# Side-chain recognition between a nanobody and FliW

The target was the flagellar assembly factor FliW from candidate division NC10.

Target sequence: MDGALAEQTVFYFPQGLPGFEELARFFLCDREGLQPLTLLIALDTSDVAIPLLRCADFLTDYSPPIPATDLEALEARNMEELELFVVVTFEGNGGVAANLMAPICVNRTHRLGRQVVLSDGTYPLQYLLLPEHE

Starting nanobody, numbered sequentially rather than by an antibody scheme: QVQLQESGGGLVQAGGSLRLSCAASGNIRDFRIVGWYRQAPGKEREFVAAIIGDEITQYADSVKGRFTISRDNAKNTVYLQMNSLKPEDTAVYYCASAKGRYWGQGTQVTVSS

In silico complex, binder last:
């Protein structure tokens, strides 16, 4: 019964997430029926669960450089110490998209998390996960 | 990697129903984000429906309430149940898988008035 809780690591987001700046504690929920999605679930409210894709598993060519200031905030020396996720959004007539402009980065060792905005214009806010055409 | 085959299209009267199938073979781990698209003559391809994992679904506004996407993992198949069909639903229907960006060949649906 309590095995699901023992399998989940709580991450501290010192600055919260955009739109949920007051929520600082989250955990990642992986379940077979949800794959390939991971849910980022707030501990301090029952109403916030954010669908994510783990980039290492799904977007293997997506390896954005993370700014040094964000690495420092995550207590990471380099990107290899981070796991990157992207937020999935559901666009009624536009389908299913991922936010590649602002990955959610977590440091599992230090249990820290942060949504990092990549401001160089390289990565789209709405990357369509299903192809529109050849 | 994954290969997709659509089937189930045909000619149907307005108000009728059809069920389309998208059968996957090969690397079925790539068959977890699947969508249906359609293209009517002279129009651009448009999104119809998607399923993520076992149960998470999304529909275009024009089909919401009439179409249902579902999956059968034992058969590695995604279905699009289309009810209350209208002549405006006439199109070639394509299924697509997100990982690897694969398309099927399409299946024609024709709805007569």
């Amino acid at each position: 019964m309590d095995g699901a809780l023992a399998e989940q690591t709580v991450f501290y987001f010192p600055q919260g997430l955009p739109g949920f700046e007051e929520l600082a504690r989250f955990f990642l929920c992986d379940r077979e029926g949800l794959q390939p999605l991971t849910l980022l679930i707030a501990l301090d409210t029952s109403d916030v669960a954010i669908p994510l894709l783990r980039c290492a598993d799904f977007l293997t060519d997506y390896s954005p450089p993370i700014p040094a200031t964000d690495l420092e905030a995550l207590e990471a020396r380099n990107m290899e110490e981070l796991e990157l996720f992207v937020v999935v959004t559901f666009e009624g007539n536009g389908g299913v998209a991922a936010n590649l402009m602002a990955p959610i980065c977590v440091n599992r060792t230090h249990r820290l998390g942060r949504q990092v905005v990549l401001s160089d214009g390289t990565y789209p806010l709405q990357y369509l996960l299903l192809p529109e055409h050849e | 990697q994954v290969q997709l085959q659509e089937s189930g299209g045909g000619l149907v009267q307005a108000g009728g129903s059809l069920r389309l199938s998208c059968a996957a073979s090969g690397n079925i781990r790539d068959f977890r984000i699947v969508g249906w698209y359609r293209q009517a003559p002279g129009k651009e391809r448009e999104f119809v429906a998607a399923i993520i994992g076992d149960e998470i679904t999304q529909y275009a506004d024009s089909v919401k309430g009439r179409f249902t996407i579902s999956r059968d993992n034992a058969k590695n198949t995604v279905y699009l149940q289309m009810n209350s069909l209208k002549p405006e639903d006439t199109a070639v229907y394509y299924c697509a898988s997100a990982k690897g960006r694969y398309w099927g060949q399409g299946t024609q649906v024709t709805v007569s008035s």

Every structure and every effect on binding described here came from computation, not experiment.

## 1. Ala50Trp/Gly53Trp

The predicted effect of Ala50Trp/Gly53Trp on binding was strongly unfavorable, and the starting design remained the incumbent. Both small CDR2 residues had grazed the target, Ala50 at its Val96 and Leu130, and Gly53 at its Gly33, Gln35 and Pro36. The variant could not be placed reliably, suggesting too little room for one or both indole rings.

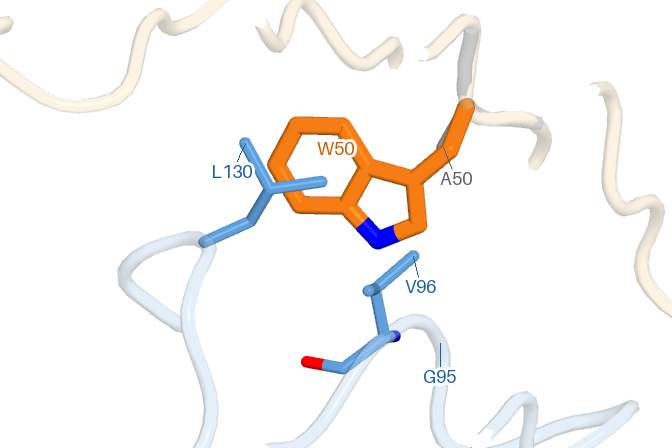
Ala50Trp laid onto the incumbent's pose, with the old side chain gray, the new one orange, and target Gly95, Val96 and Leu130 blue. Only one of the repeated predictions is pictured each time, with dashes for its possible hydrogen bonds; the description keeps to bonds found in a majority of the models.

## 2. Arg32Asn/Gly53Leu/Ala96Pro

The modelled affinity of Arg32Asn/Gly53Leu/Ala96Pro appeared far lower than the incumbent's. In CDR1, Arg32 had hydrogen-bonded to the backbone of target Glu32 and Gln35 and rested against target Pro36. No dependable complex emerged. Asparagine's shorter reach, leucine's bulk or proline's backbone constraint at the base of CDR3 could each have been responsible.

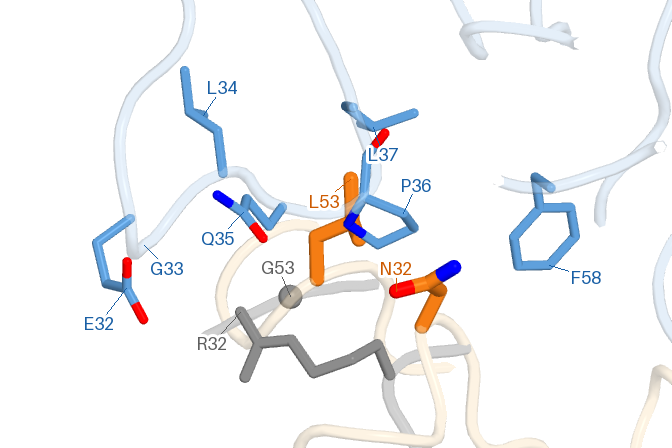
Arg32Asn and Gly53Leu laid onto the incumbent's pose, beside target Glu32 through Leu37.

## 3. Arg32Glu/Gly53Ala/Asp54Ser

Grafting Arg32Glu/Gly53Ala/Asp54Ser onto the incumbent loosened its predicted grip. The new glutamate still met target Pro36 but, lacking side-chain donors, could not replace arginine's hydrogen bonds. Ser54 lost the main-chain bond and packing that Asp54 had made with target Gly33. A new contact between Ala53 and target Leu34 evidently did not compensate.

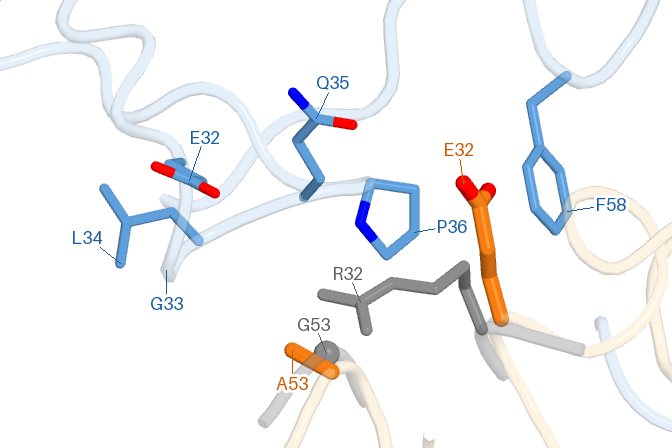
Arg32Glu and Gly53Ala beside target Glu32 through Pro36.

## 4. Ile33Phe/Tyr59Ser/Arg101Tyr

With Ile33Phe/Tyr59Ser/Arg101Tyr, recognition was expected to deteriorate sharply. Ile33 of CDR1 had nestled among target Pro36, Phe58 and Leu130, while Tyr59 of CDR2 had brushed target Gly92 and Arg101 of CDR3 had lain against target Pro131. The variant's placement was uncertain. A rigid aromatic ring may have fitted isoleucine's hydrophobic niche poorly, although that mutation was not isolated.

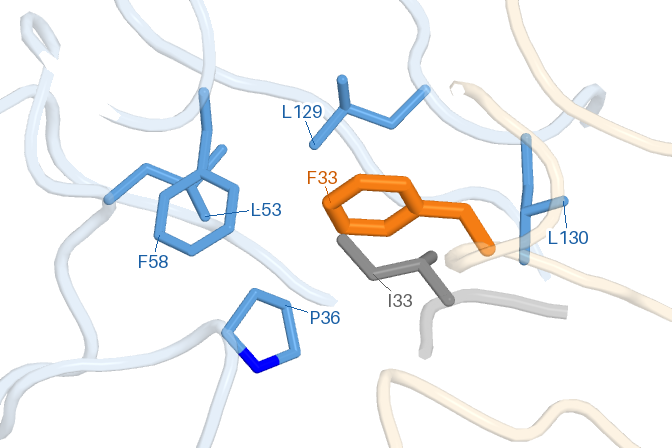
Ile33Phe among target Pro36, Phe58 and Leu130.

## 5. Ile33Leu/Gly53Tyr/Ser97Thr

Ile33Leu/Gly53Tyr/Ser97Thr was computed to be highly unfavorable for binding, and it yielded no trustworthy pose. Leucine preserved hydrophobicity while moving the branch point, and threonine added only a methyl group near target Leu130. Tyrosine in place of glycine was the largest change and a plausible source of crowding.

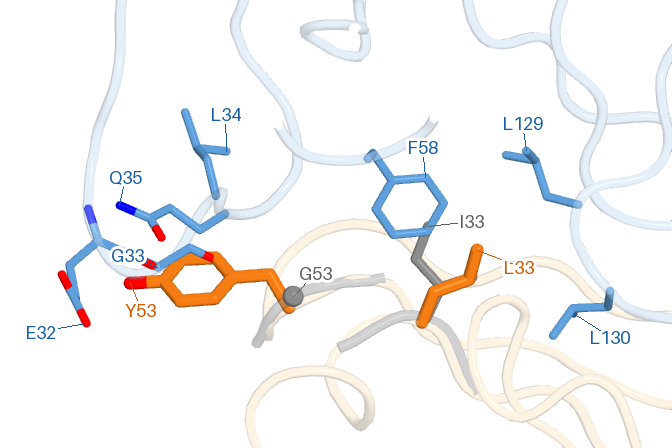
Ile33Leu and Gly53Tyr laid onto the incumbent's pose, with target Glu32 through Gln35, Phe58 and Leu130.

## 6. Gly35Asn/Gly53Ser/Asp54His

Predicted affinity seemed much lower for Gly35Asn/Gly53Ser/Asp54His than for the incumbent. Gly35 of CDR1 had lain just within reach of target Leu130, and binder residues 53 and 54 had faced target Gly33. The variant had no convincing docked arrangement. Even modest side chains may have been hard to accommodate at the glycines, though the histidine could also have contributed.

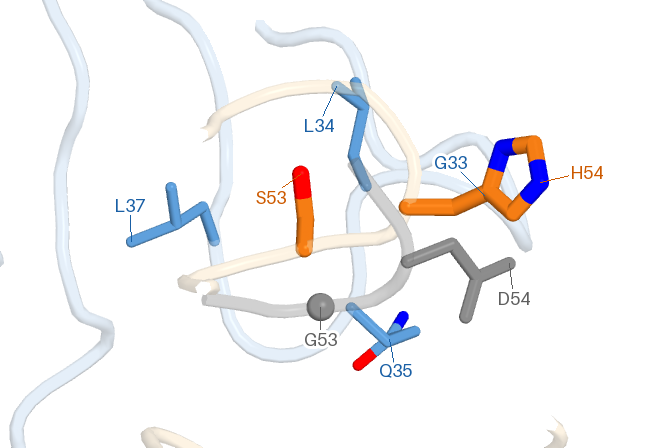
Gly53Ser and Asp54His near target Gly33, Leu34, Gln35 and Leu37.

## 7. Lys99Arg/Gly100Pro

Introducing Lys99Arg/Gly100Pro into CDR3 improved the modelled grip, and this variant became the incumbent. Lys99 had packed against target Phe58 and bonded to the backbone of target Asp57. Arginine, with its several donors, kept both contacts and also bonded to the Phe58 backbone. Pro100 made no persistent contact but may have stiffened the loop, so the credit belonged to the pair.

Elsewhere, binder Arg32 and Arg101 gained bonds to the backbone of target Gly33 and Leu128, respectively, while Ala98 lost its packing against target Leu130.

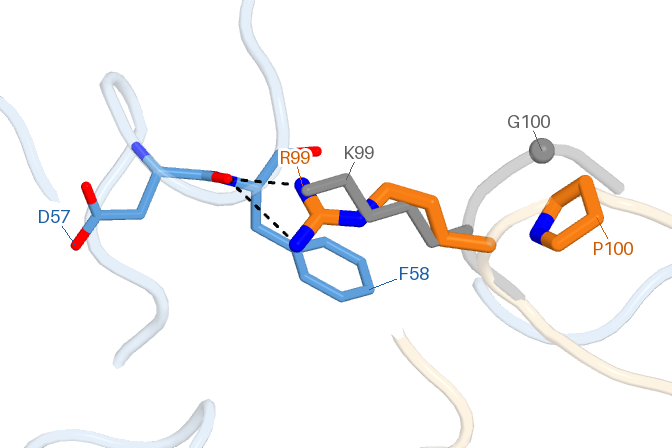
Lys99Arg/Gly100Pro beside target Asp57 and Phe58.

## 8. Ser97Leu/Arg101Ala

Recognition was predicted to deteriorate with Ser97Leu/Arg101Ala. Leucine, like serine, only skimmed target Leu130 and Pro131, so its hydrophobic surface found little use. Alanine gave up arginine's bond to target Leu128, and binder Arg32 lost its bond to target Gly33. These losses perhaps outweighed new packing between binder Ile52 and target Pro36.

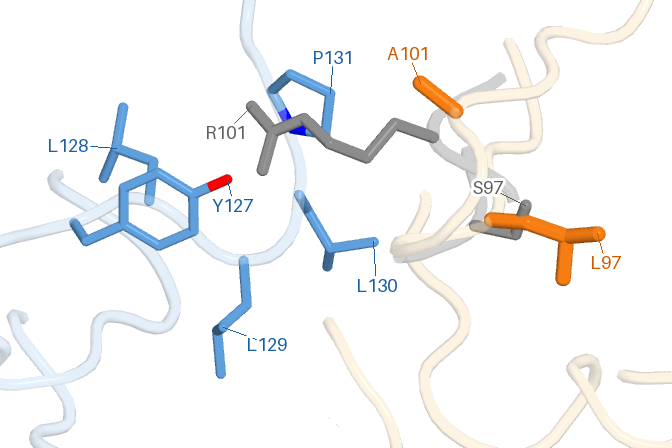
Ser97Leu/Arg101Ala along target Tyr127 through Pro131.

## 9. Arg32Asn/Ile52Met

The computed effect of Arg32Asn/Ile52Met was unfavorable for binding. In CDR2, methionine kept isoleucine's contacts with target Leu37 and Phe90 and exchanged target Val96 for Pro36 and Val88. Asparagine, however, made none of arginine's bonds to the backbone of target Glu32, Gly33 and Gln35, and binder Arg99 lost its bond to target Phe58. The missing hydrogen bonds offered the likelier explanation.

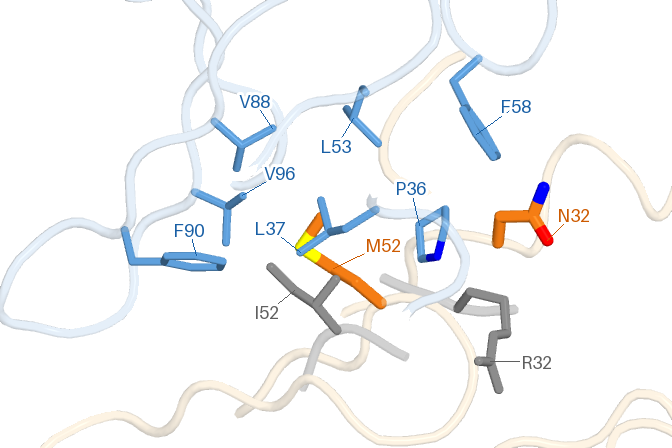
Arg32Asn/Ile52Met with target Pro36, Leu37, Val88, Phe90 and Val96.

## 10. Arg32Lys/Arg99Gly

Compared with the incumbent, Arg32Lys/Arg99Gly appeared to have lower modelled affinity. Lys32 retained a positive charge and contact with target Pro36 but none of the backbone bonds, suggesting that guanidinium geometry mattered beyond charge. Gly99 surrendered the bonds to target Asp57 and Phe58 and scarcely reached the latter.

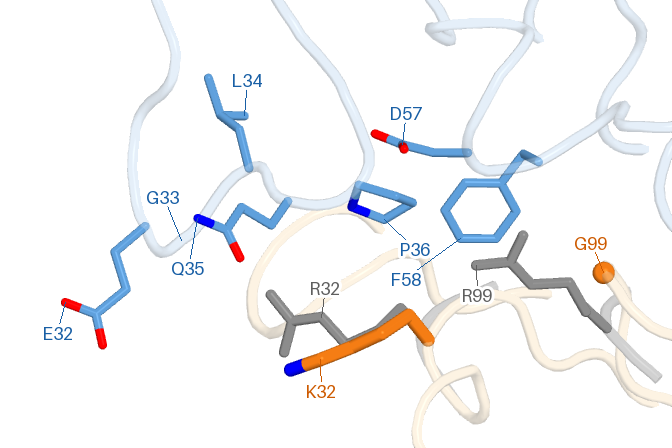
Arg32Lys/Arg99Gly with target Glu32 through Pro36, Asp57 and Phe58.

## 11. Asp54Glu/Tyr59Phe/Arg99Ser

Adding Asp54Glu/Tyr59Phe/Arg99Ser weakened the incumbent's predicted hold. Glu54 preserved the main-chain bond to target Gly33, and Phe59 lost only a marginal contact. Ser99 still engaged target Phe58 but no longer bonded to target Asp57, and binder Arg32 released target Gly33. A new main-chain bond between binder Gly53 and target Gln35 apparently failed to offset these changes.

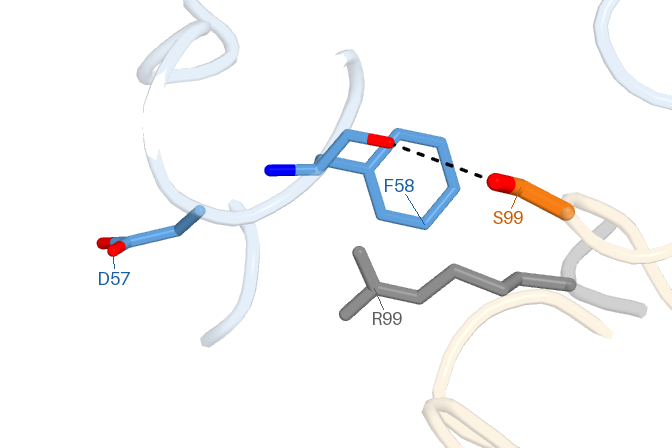
Arg99Ser beside target Asp57 and Phe58.

## 12. Arg32Leu/Gly35Arg

With Arg32Leu/Gly35Arg, recognition was expected to worsen severely, and no reliable complex was obtained. Leucine's side chain could donate no hydrogen bonds to the target backbone, while the new arginine probably put excessive bulk and charge beside hydrophobic target Leu130.

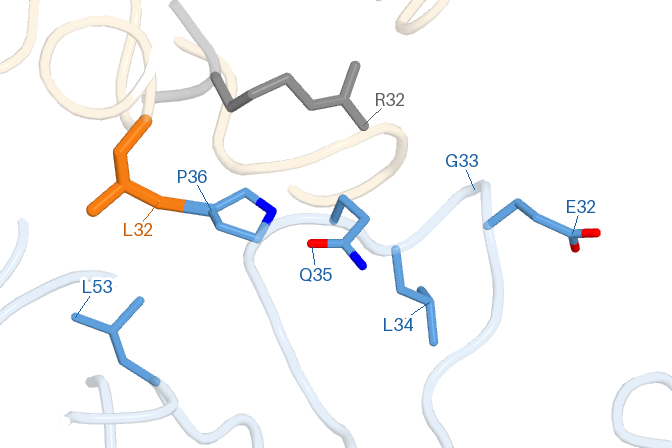
Arg32Leu near target Glu32 through Pro36 and Leu53.

## 13. Asp30Trp/Ser97Phe

Asp30Trp/Ser97Phe had a strongly unfavorable predicted effect on binding. In CDR1, Trp30 packed against target Asp57 and Phe58, where aspartate had merely brushed the latter. Phe97 remained at the fringe of target Leu130 and Pro131. The contacts did not explain the large decline.

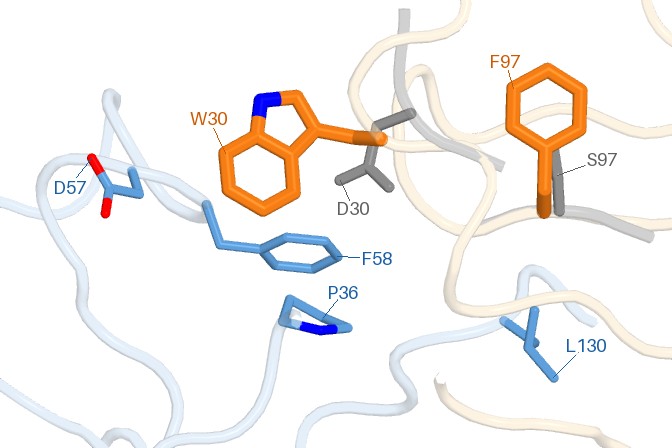
Asp30Trp/Ser97Phe with target Pro36, Asp57, Phe58 and Leu130.

## 14. Val34Thr/Gln58Arg/Arg99Lys

The computed affinity of Val34Thr/Gln58Arg/Arg99Lys seemed about the same as that of the incumbent, which was retained. Thr34 in CDR1 grazed target Leu130 as valine had, and Arg58 in CDR2 leaned on target Phe90 as glutamine had. Lys99 lost the bond to target Phe58, so that bond was either worth little or offset by the other mutations.

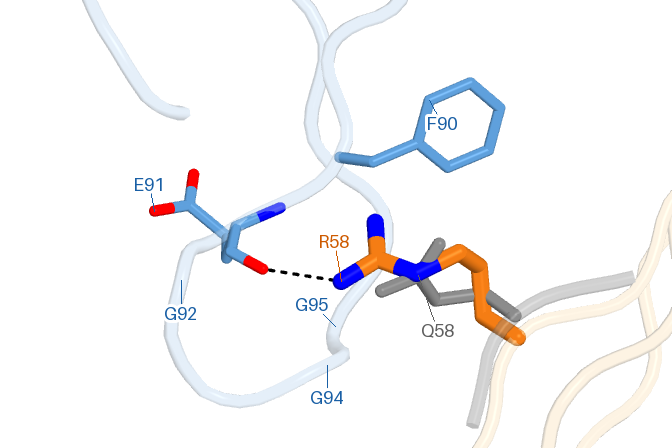
Gln58Arg beside target Phe90, Glu91, Gly92, Gly94 and Gly95.

## 15. Ile28Thr/Arg99Lys/Pro100Gly

Grafting Ile28Thr/Arg99Lys/Pro100Gly onto the incumbent loosened its modelled grip. Lys99 again lost the bond to target Phe58, while binder positions 28 and 100 had no lasting contact before or after. Because lysine had been tolerated beside Pro100 in variant 14, the result suggested a conformational contribution from proline, though the accompanying mutations differed.

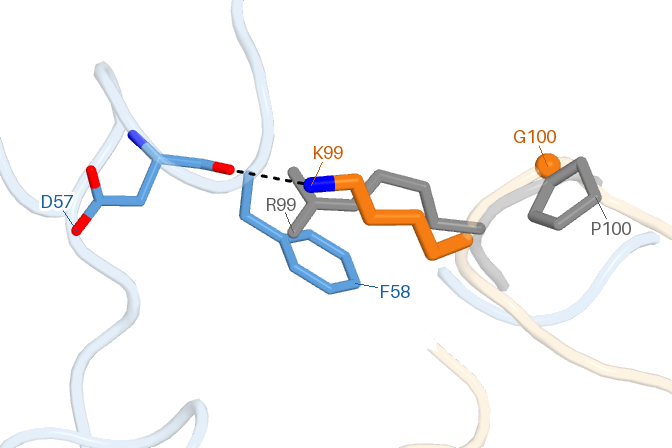
Arg99Lys and Pro100Gly beside target Asp57 and Phe58.

## 16. Arg29Leu/Asp30Val/Gln58Lys

Recognition was predicted to improve with Arg29Leu/Asp30Val/Gln58Lys, which became the incumbent. Where Gln58 had simply rested on target Phe90, Lys58 also hydrogen-bonded to the backbone of target Phe90, Gly92 and Gly94 and packed against target Gly95. An ammonium group suited the carbonyls of this glycine-rich loop and plausibly drove the gain. Leu29 and Val30 in CDR1 made no stable contact, but indirect effects were not excluded.

Framework Tyr37 gained contacts with target Pro131 and Glu134. Meanwhile, binder Phe47 left target Asn93, and Arg99 and Arg101 lost their respective bonds to target Asp57 and Leu128, which were thus apparently dispensable.

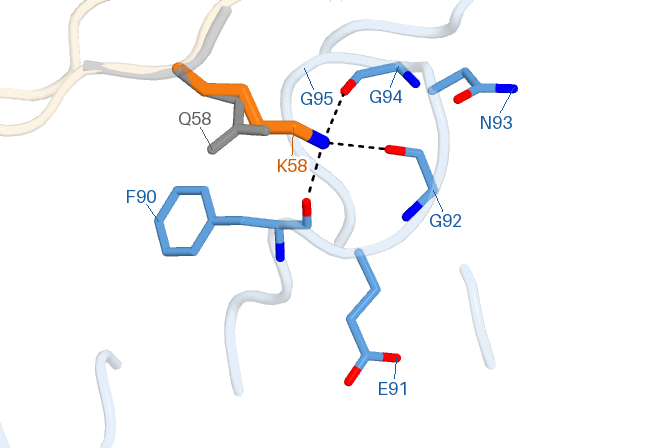
Gln58Lys beside target Phe90 through Gly95.

## 17. Ile33Leu/Gly35Arg/Gly53Arg

The modelled effect of Ile33Leu/Gly35Arg/Gly53Arg was very unfavorable for binding, leaving the orientation unresolved. Arginines replaced glycines near target Leu130 and the target's Gly33 to Pro36 segment, probably crowding these sites. Leucine may also have disturbed the fit against target Pro36 and Phe58.

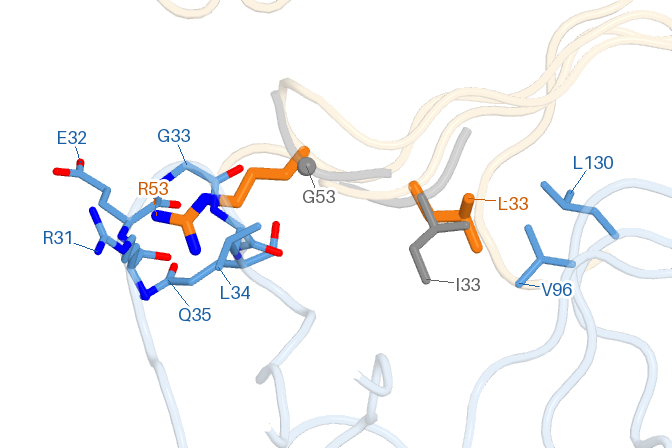
Ile33Leu and Gly53Arg laid onto the incumbent's pose, with target Arg31 through Gln35, Val96 and Leu130.

## 18. Ile33Thr/Ile52Arg

Predicted affinity appeared far lower for Ile33Thr/Ile52Arg than for the incumbent. Ile33 had covered target Pro36 and Phe58, and Ile52 had covered target Leu37, Phe90 and Val96. No credible pose remained, consistent with a mismatch between polar or charged side chains and these nonpolar surfaces.

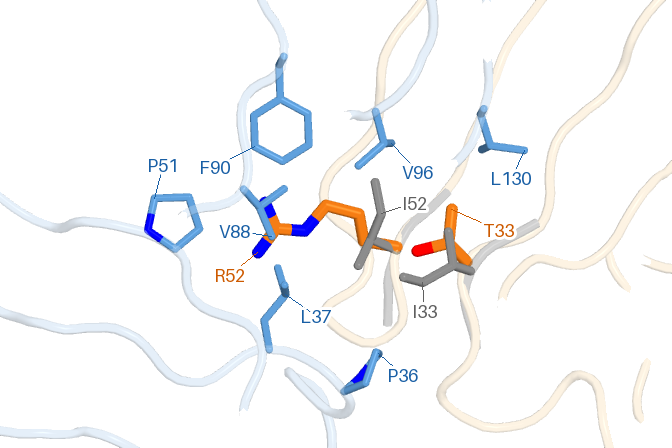
Ile33Thr/Ile52Arg laid onto the incumbent's pose, with target Pro36, Leu37, Phe90 and Val96.

## The resulting design

The best design was variant 16, carrying Arg29Leu/Asp30Val/Gln58Lys/Lys99Arg/Gly100Pro. It was predicted to bind far better than the starting nanobody, through a confidently modelled interface.

Final sequence: QVQLQESGGGLVQAGGSLRLSCAASGNILVFRIVGWYRQAPGKEREFVAAIIGDEITKYADSVKGRFTISRDNAKNTVYLQMNSLKPEDTAVYYCASARPRYWGQGTQVTVSS

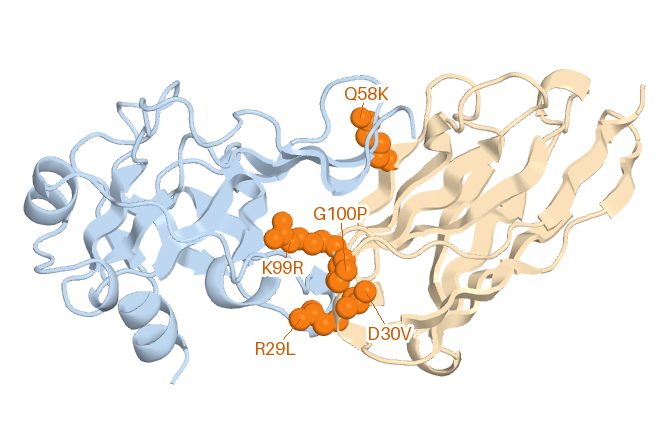
The whole final complex, with the target pale blue, the binder pale orange and side chains that differ from the start as orange spheres.

## What the predictions favored

The predictions favored a hydrophobic center, with binder Ile33 against target Pro36 and Phe58, Ile52 against target Leu37, Phe90 and Val96, and Ile56 against target Phe90.

Around it, they favored long hydrogen-bond donors facing the target's backbone: Arg32 for target Glu32 and Gln35, and Lys58 for the loop from target Phe90 to Gly94. Binder Asp54 added a main-chain bond to target Gly33. CDR3 fared best with Arg99, Pro100 and Arg101, although the arginines' partners varied between models. In the final complex, Arg99 packed against target Phe58, Leu59 and Tyr127 and formed a salt bridge with target Asp61, while Arg101 bonded to the backbone of target Leu129 and paired with target Glu134. Framework Tyr37, Glu44, Arg45, Phe47 and Trp103 lined the target's C-terminal tail.

Every variant that replaced binder Arg32, Ile33, Gly35, Ile52, Gly53, Ser97 or Arg101 fared worse, although none of these mutations was tested alone. On that evidence, the predictions favored keeping positions 35, 53 and 97 small, avoiding polarity or altered shape at 33 and 52, and preserving the reach of the basic side chains.